# Reshaping a Minibinder for a Putative Quinol Monooxygenase

The target is a putative quinol monooxygenase from unclassified *Parabacteroides*, and the binder is a minibinder of 86 residues.

Target sequence: MKKMLFSLACGLILLSGCNQPAAEKAAGDGCCGISKDSMQIVMNIPMKIKPESLSAYLAAFEKCRQGTLQEPGVIEYETFRSLTDSTELFLFERWKDTPSHKAHMETPHFKQYKEETTGMRDTTFSKKTVVTYVCPAVNP

Starting binder sequence: MIPNIILRVKKVTEKLINEIKDIVEEYMSDDSVEFMGFSKRAVFVQVNPDDGEENFKKLRKKIIEFVKKNKGMRVEFQIYDDEEEE

Modelled complex:
Amino acid sequence: MKKMLFSLACGLILLSGCNQPAAEKAAGDGCCGISKDSMQIVMNIPMKIKPESLSAYLAAFEKCRQGTLQEPGVIEYETFRSLTDSTELFLFERWKDTPSHKAHMETPHFKQYKEETTGMRDTTFSKKTVVTYVCPAVNP
Amino acid sequence: MIPNIILRVKKVTEKLINEIKDIVEEYMSDDSVEFMGFSKRAVFVQVNPDDGEENFKKLRKKIIEFVKKNKGMRVEFQIYDDEEEE
Repeated sequence: MKKMLFSLACGLILLSGCNQPAAEKAAGDGCCGISKDSMQIVMNIPMKIKPESLSAYLAAFEKCRQGTLQEPGVIEYETFRSLTDSTELFLFERWKDTPSHKAHMETPHFKQYKEETTGMRDTTFSKKTVVTYVCPAVNP
Repeated sequence: MIPNIILRVKKVTEKLINEIKDIVEEYMSDDSVEFMGFSKRAVFVQVNPDDGEENFKKLRKKIIEFVKKNKGMRVEFQIYDDEEEE
């Protein structure tokens, strides 16, 4: 298995990997032949929460998650706690398409989460968010 | 590319976490493990197989064998070709 990689920093593009051996094809352009707006979005969001804020953060996140799970475009929305640092979290999101993710950011539950969690993140934490565009699985 | 390994169960226990941690550490160095963590319903492992592709194959095989021995557990291997930073 080798990297099929693209950089998607803004400014540019894009790309995606197709899952292998999952059901996705490995197109030469890395994008199963559809527009970026129609590709699924996977977001790997590592973060660290100030110790004194951790319980409040997790409560705020869970409220947001319950609302988010009602959105028609969500596929995955979950946070994981690190085994090695109890204040390190990993937010895993998967969205059906770009419009669905944009709609999520306009919801009352997301806006409430952003307000409630202001200042809770440890800004010295340097792990990077990774955003991937993925071909949707084909259902027969 | 950074594969995600997601083991989904009805309830994560400390025993499960420790078993998965031991399996991962047998094959992957600390530098190759980007994240190991858990939620109520899943154990999530993210590894970088660049210089450890053979070890990653062994890890994958061991995880599959482990899952087969545990009723009600599923595993997903999500392998993406994507941008790695922001």

Structures and binding outcomes alike were computed by a model; nothing here was measured in the laboratory.

## The phenylalanine patch and the strand beside it

The first candidate carried two substitutions, F35V in strand 2 and E83V in strand 5. In the F35V, E83V variant, the bond with the target was predicted to be far weaker than in the starting design. Phe35 had rested against the target's Phe80, Ser82 and Phe90, whereas Val35 reached only Phe90. At the other site, Glu83 had made little contact, and Val83 settled against the target's Tyr133. The smaller side chain at position 35 probably left part of the greasy patch uncovered, though the two changes were not separated. The starting design remained the incumbent.

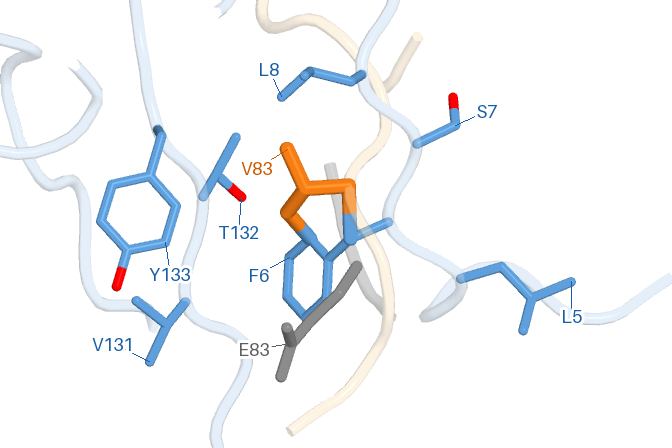
Close-up of E83V, with the old side chain in gray, the new one in orange and target residues including Phe6, Thr132 and Tyr133 in blue. These views use one predicted model apiece and draw its polar contacts as dashes; some don't hold up in repeat predictions, and the text doesn't count them.

Next came a single substitution in strand 3, F44L. For F44L, binding to the target was predicted to be higher. Phe44 had touched the target's Phe80, Phe90 and Phe92; Leu44 kept the first two and gave up Phe92. Elsewhere, the binder's Asn4 gained a hydrogen bond to the target's Asn44, and its Lys21 came to lie against Leu83. Leucine is smaller but still greasy, so it plausibly kept the patch covered while the binder settled into a slightly different pose. F44L was carried forward in the new incumbent.

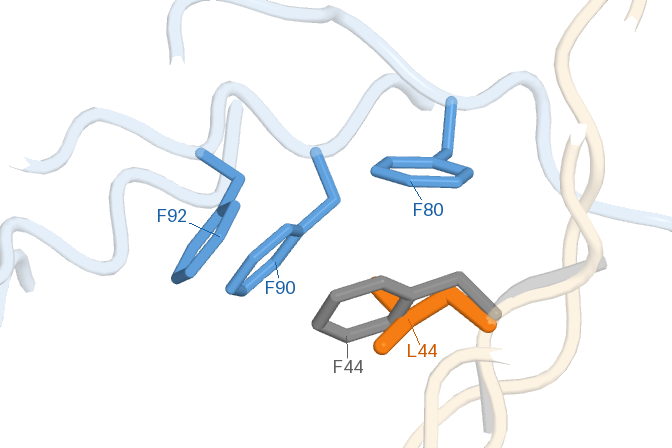
Close-up of F44L beside the target's Phe80, Phe90 and Phe92.

The third candidate combined N4H and I6Y in strand 1, A42R in strand 3 and E85K in strand 5. The interaction between the target and this variant was predicted to suffer greatly. His4 lost the hydrogen bond that Asn4 had made to the target's Asn44 and lay against Phe90 instead. Tyr6 kept Ile6's contact with Phe92, adding Phe80 and a hydrogen bond to Asn44. Arg42 kept Ala42's contact with Phe80 and formed a salt bridge with the target's Glu76. Position 85 had no steady contact before or after. Several of these contacts look favorable, so they do not explain the fall. The F44L design stayed the incumbent.

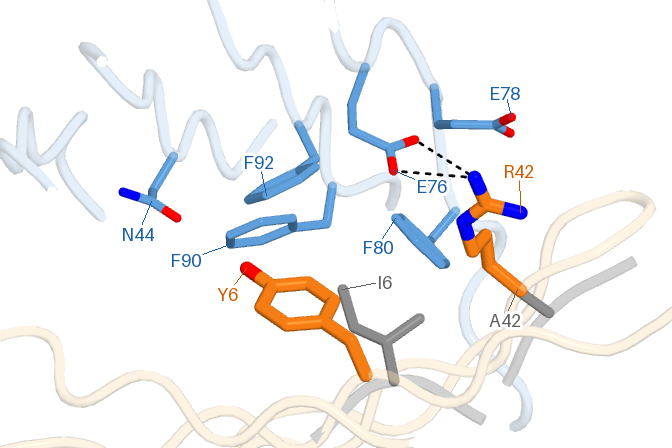
Close-up of I6Y and A42R, with target residues including Asn44, Glu76, Phe80 and Phe92.

## Strands 2 to 4 and the end of the chain

Four substitutions followed together: L44I in strand 3, and E76Q, F77L and Q78A in strand 4. In this variant, the bond with the target was predicted to be about as strong as in the incumbent. Ile44 touched Phe80 and Phe90 just as Leu44 had. Gln76 made a hydrogen bond to the target's Glu76, where the binder's own Glu76 had brought two negative charges together. Ala78 lost Gln78's contact with Phe92 and its hydrogen bond to Arg94, while position 77 mattered little in either form. Gains and losses may have offset one another. The incumbent was unchanged.

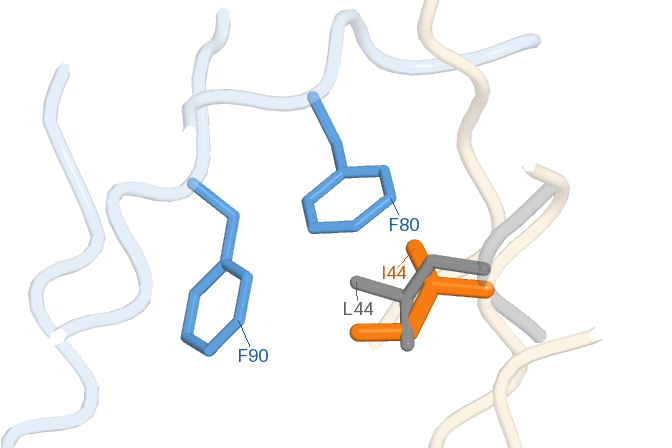
Close-up of L44I beside the target's Phe80 and Phe90.

The next candidate paired V43M in strand 3 with I79L in a loop. For V43M, I79L, binding to the target was predicted to hold about steady. Val43 had only grazed the target's Phe80, and Met43 did little more there and at Leu83. Ile79 had rested on the target's Val42, while Leu79 turned to Phe6. Both substitutions exchanged one greasy side chain for another, which probably explains the small effect. Neither was carried forward.

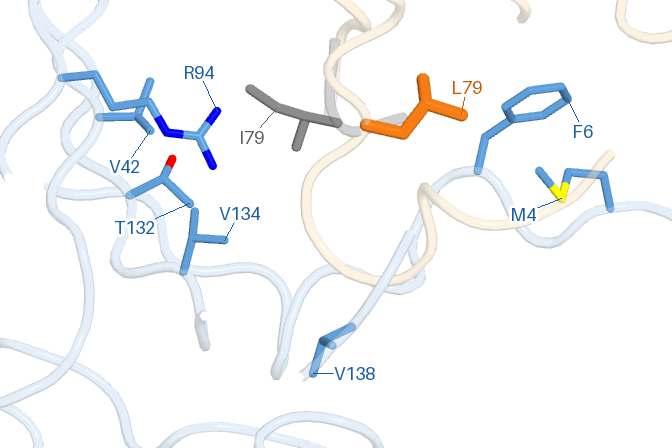
Close-up of I79L, with target residues including Phe6, Val42 and Val138.

Position 35 was then changed alone, by F35D. The interaction between the target and the F35D variant was predicted to suffer greatly. Asp35 made a hydrogen bond to the target's Ser82 and still touched Phe90, but it lost Phe80 and lay close to the negatively charged Glu88. Placing a charged group on a greasy surface, near a like charge, is the likely reason. The incumbent kept Phe35.

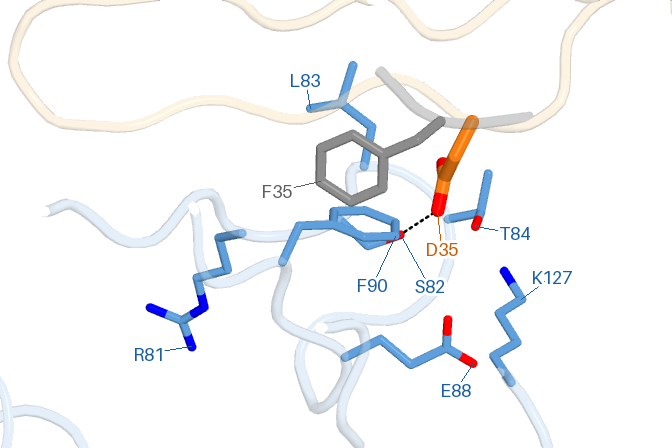
Close-up of F35D, with target residues including Ser82, Glu88 and Phe90.

Its neighbor in strand 2 was changed next, by G37K. In the G37K variant, the bond with the target was predicted to be far weaker than in the incumbent. Gly37 had lain close to the target's Phe80, Arg81, Ser82 and Leu83 without firm contact. Lys37 pressed against Phe80, Arg81, Ser82 and Phe90, yet Phe35 lost its contact with Phe80 and Lys21 its contact with Leu83. A long charged side chain probably had too little room in this close-fitting strand. Gly37 stayed.

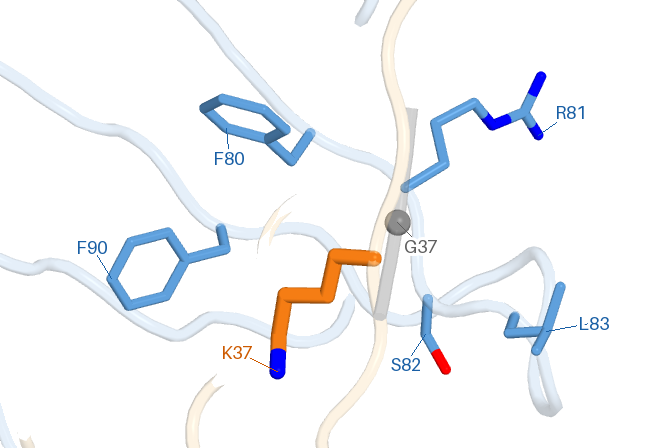
Close-up of G37K, with the target's Phe80, Arg81, Ser82, Leu83 and Phe90.

Another group of four joined N4H in strand 1, M36R in strand 2, V43A in strand 3 and E85W in strand 5. For this candidate, binding to the target was predicted to be far lower. His4 touched Asn44 and Phe90 but lost the hydrogen bond to Asn44. Arg36 kept the backbone bond to Leu83 but not the side-chain contact that Met36 had made. Ala43, like Val43, only grazed Phe80. Trp85 gained a broad set of contacts, with Met43, His101, Thr129 and Val131 of the target, plus a backbone bond to Thr129. One plausible cost was the charged arginine replacing greasy Met36 beside Leu83, but the four changes cannot be told apart. None was kept.

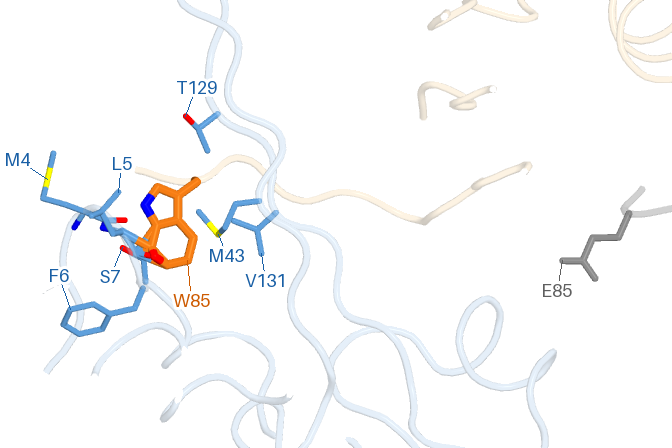
Close-up of E85W, with the old binder laid onto the new pose and target residues including Met43, Thr129 and Val131.

## The charged rim and the strand pairing

The following candidate brought R8K in strand 1, F38Y in strand 2, Q78L in strand 4 and D82N in strand 5. The interaction between the target and this variant was predicted to benefit. Lys8 kept a salt bridge with the target's Glu76, though Arg8 had also reached Glu78; that partner was now taken by the binder's Arg41. Tyr38 retained the backbone bond to Arg81 and the contact with Leu83, and also touched Arg81's side chain. Leu78 exchanged Gln78's hydrogen bond to Arg94 for contact with both Phe92 and Arg94. Asn82 reached Thr132, where Asp82 had touched nothing. The added contacts fit the improvement, but no single substitution can claim it. All four joined F44L in the new incumbent.

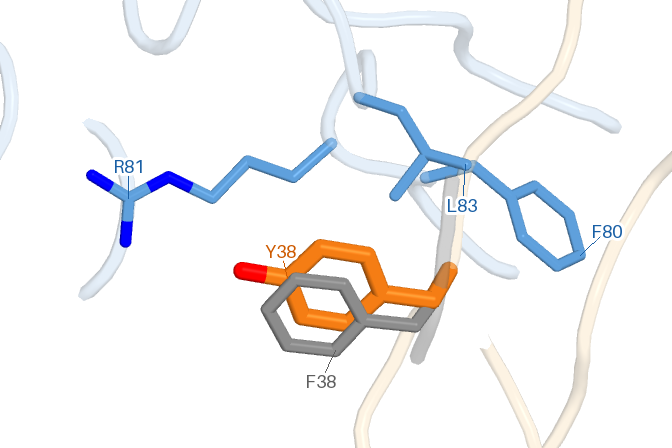
Close-up of F38Y beside the target's Phe80, Arg81 and Leu83.

Next, M36F in strand 2 and S39N in the loop after it were combined with E83D and E85I in strand 5. In this variant, the bond with the target was predicted to be about as strong as in the incumbent. Phe36 preserved both of Met36's links to Leu83. Asn39 kept Ser39's hydrogen bond to Glu78 and its contact with Phe80, adding a hydrogen bond to the backbone of Thr79. Asp83 gave up Glu83's salt bridge with the target's Lys36 and its contact with Tyr133, touching Val130 instead. Ile85 lay against Lys128. The gains and the lost salt bridge may have balanced. The incumbent stayed.

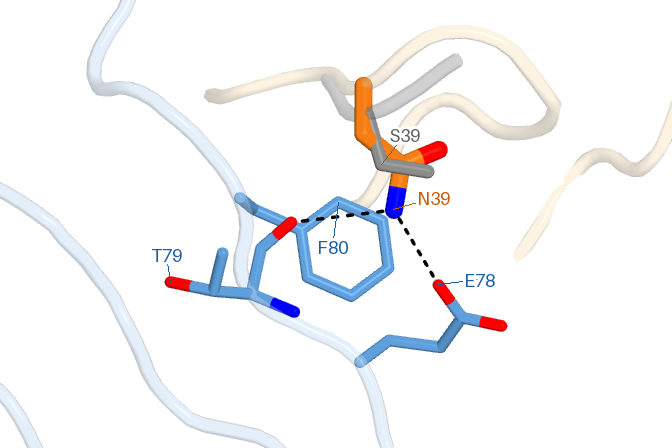
Close-up of S39N beside the target's Glu78, Thr79 and Phe80.

Position 35 returned in F35L, together with D50M in a loop. For F35L, D50M, binding to the target was predicted to be lower. Leu35 touched Phe90 but lost Phe80 and Ser82, and the binder's Leu78 lost Phe92. Position 50 had no steady contact in either form. The leucine was greasy enough for the site but probably too small to span it. Phe35 was retained.

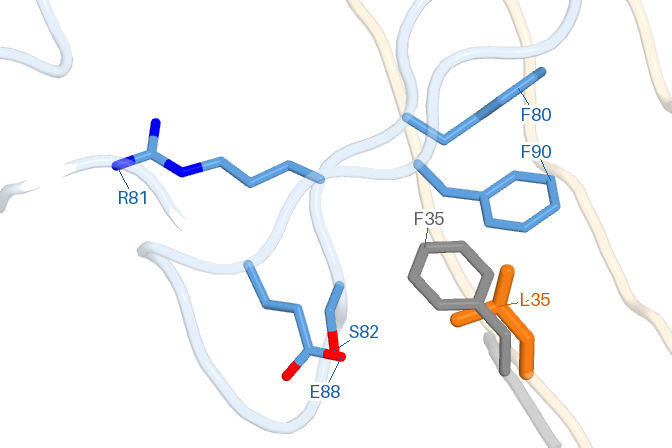
Close-up of F35L, with target residues including Phe80, Ser82 and Phe90.

E76Q in strand 4 was then tried by itself. The interaction between the target and the E76Q variant was predicted to be essentially unaffected. The binder's Glu76 had sat near the target's Glu76, a like charge, while also forming a salt bridge with Arg94. Gln76 made only slight contact with either. Losing the charge probably removed a repulsion and an attraction together. The incumbent kept its glutamate.

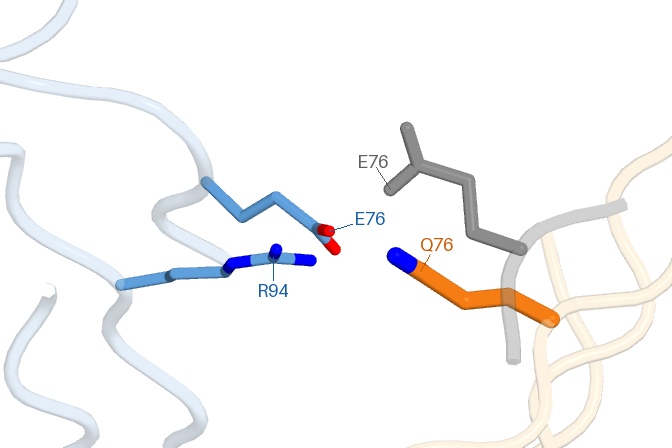
Close-up of E76Q beside the target's Glu76 and Arg94.

## The patch and the edge strands revisited

Two strand 3 substitutions, L44W and Q46V, came next. In the L44W, Q46V variant, the bond with the target was predicted to be far weaker than in the incumbent. Trp44 touched Asn44, Phe80, Phe90 and Phe92, more of the target than Leu44 had, and Val46 kept Gln46's contact with Phe90. The binder's Leu78 lost Arg94. Tryptophan's bulk may have strained the fit, but the contacts alone do not show it. Leu44 and Gln46 remained.

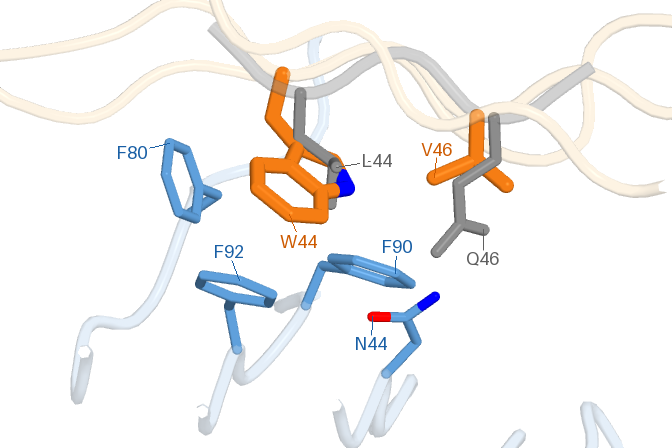
Close-up of L44W and Q46V beside the target's Asn44, Phe80, Phe90 and Phe92.

The next candidate joined N4L in strand 1 to F35Y in strand 2. For N4L, F35Y, binding to the target was predicted to be far lower. Leu4 stayed against Phe92 but could not keep the hydrogen bond to Asn44. Tyr35 held all of Phe35's contacts and added hydrogen bonds to the backbone of Phe80 and Ser82, while Gln46 lost Phe90. The lost polar bond at position 4 may have contributed, but the tyrosine's effect cannot be separated from it. The incumbent held.

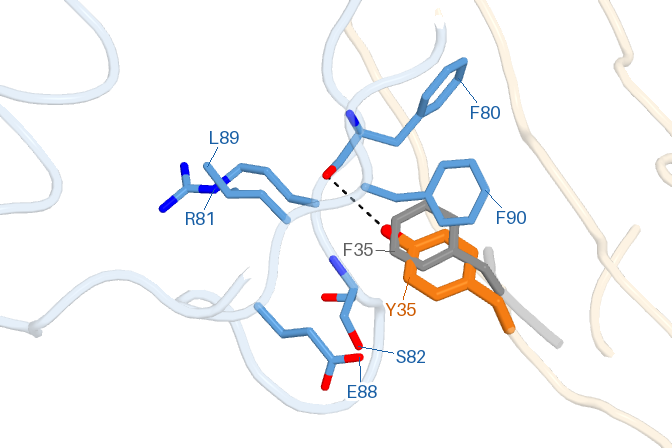
Close-up of F35Y, with target residues including Phe80, Ser82 and Phe90.

I64A in helix 2 was then combined with E86V at the end of the chain. The interaction between the target and this variant was predicted to benefit. Position 64 touched nothing on the target before or after. Val86 kept Glu86's backbone bond to Thr129 and added side-chain contact with the same residue, and the binder's Asp81 came to rest on Val138. The added greasy contact at the chain end may have helped, though I64A was never tested apart from it. Both substitutions entered the new incumbent.

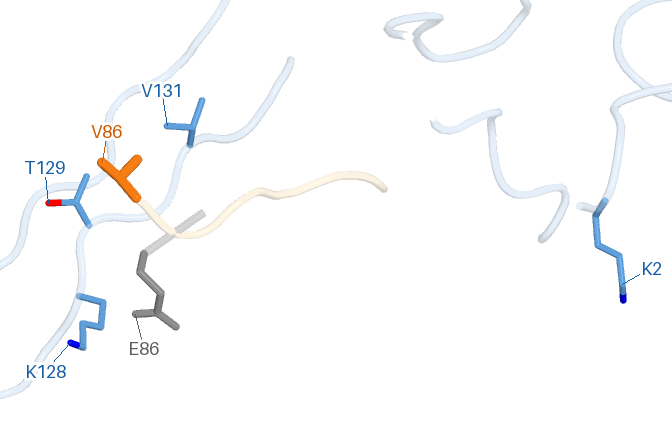
Close-up of E86V, with target residues including Lys128, Thr129 and Val131.

N4I in strand 1 was next paired with F77Y in strand 4. In the N4I, F77Y variant, the bond with the target was predicted to be weaker than in the incumbent. Ile4 lost both the hydrogen bond to Asn44 and the contact with Phe92. Tyr77, like Phe77, only brushed Asn139. Ile6 also lost Phe92, while Ile17 and Lys21 lost Leu83. Isoleucine cannot replace asparagine's side-chain hydrogen bond, a likely part of the loss. The incumbent was unchanged.

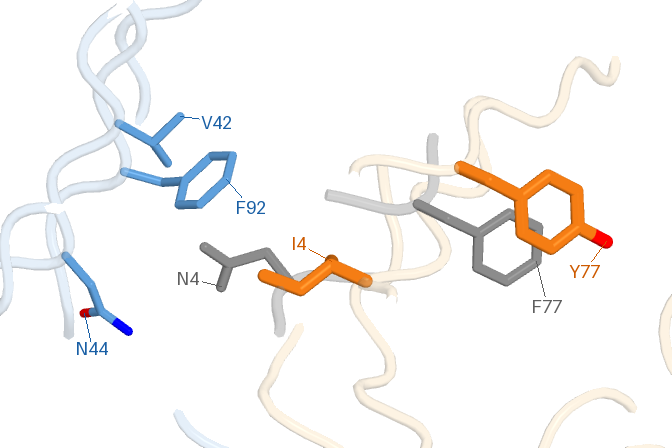
Close-up of N4I and F77Y, with the target's Val42, Asn44 and Phe92.

Four substitutions then arrived together: N4D in strand 1, I17L in helix 1, and L44R and Q46H in strand 3. For this candidate, binding to the target was predicted to be far lower. Asp4 barely met Asn44 and Phe92. Leu17 and His46 kept the contacts of the residues they replaced, with Leu83 and Phe90. Arg44 touched Phe80, Phe90 and Phe92 and made a hydrogen bond to Asn44, but Ile79 lost its contact with Val138 and its backbone bond to Asn139. Burying arginine's charge among phenylalanines was probably costly, though the candidate does not isolate it. The incumbent stayed.

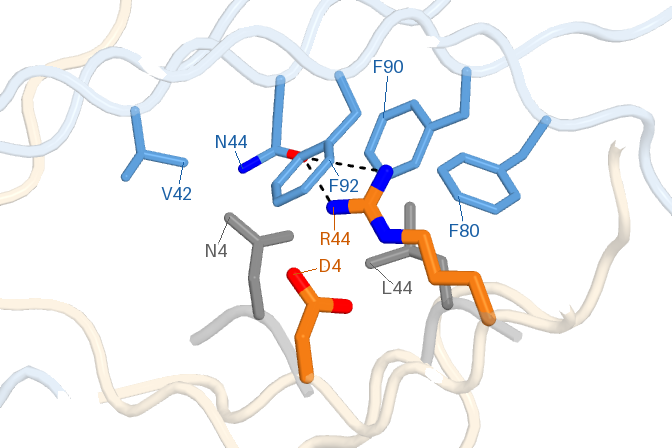
Close-up of L44R and N4D, with target residues including Asn44, Phe80, Phe90 and Phe92.

L44E changed the same strand 3 position alone. The interaction between the target and the L44E variant was predicted to suffer greatly. Glu44 kept Phe80 but lost Phe90, and Glu84 lost its hydrogen bond to Tyr133. A negative charge is poorly suited to this greasy patch, which probably accounts for much of the fall. Leu44 was retained.

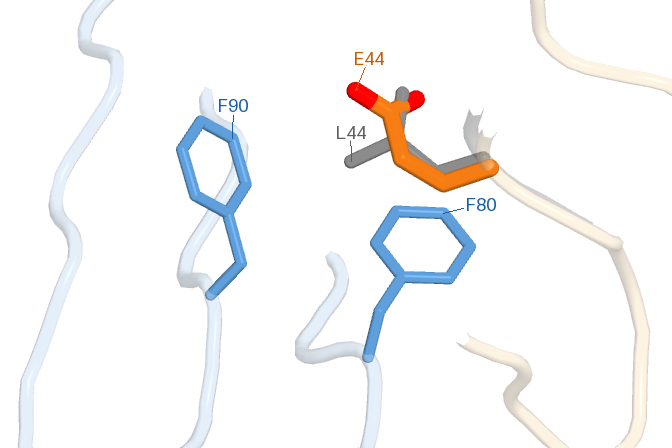
Close-up of L44E beside the target's Phe80 and Phe90.

The best design overall was therefore the one carrying F44L, R8K, F38Y, Q78L, D82N, I64A and E86V. Its binding was predicted to be far stronger than the starting design's.

Final binder sequence: MIPNIILKVKKVTEKLINEIKDIVEEYMSDDSVEFMGYSKRAVLVQVNPDDGEENFKKLRKKIAEFVKKNKGMRVEFLIYDNEEEV

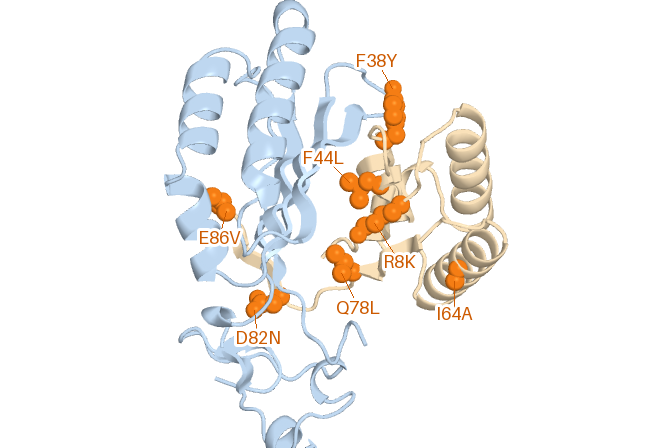
The whole final complex, with the target in pale blue, the binder in pale orange and the side chains that differ from the start as orange spheres.

## What this target wants from a binder

The predictions favor a greasy center facing the target's Phe80, Phe90 and Phe92. Position 35 favors phenylalanine: aspartate alone was far worse, and valine, leucine and tyrosine also fell, though each came with another change. Position 44 favors a mid-sized greasy side chain. Leucine improved on phenylalanine, isoleucine held level in company, and glutamate alone was costly. Arginine and tryptophan also fared badly there, but in combinations.

Beside that center, glycine at position 37 is worth keeping, since lysine alone was far worse. Position 36 seems to suit a greasy residue against Leu83: phenylalanine held level in company, while arginine appeared in a much weaker candidate. Asparagine at position 4 is a sensible choice for its hydrogen bond to the target's Asn44. Every candidate that changed it fell, but never with that change alone.

At the rim, the favored design sets Lys8 and Arg41 against the target's acidic Glu76 and Glu78, and Glu84 against its Lys36. The binder's own Glu76 is less critical, as glutamine did equally well. Near the chain end, backbone bonds to Val131 and Thr129 accompany Val86's greasy contact, whose separate value remains untested.

Above all, the predictions advise against charge in the phenylalanine patch, and against judging a substitution by its number of contacts: several candidates gained contacts and still fell.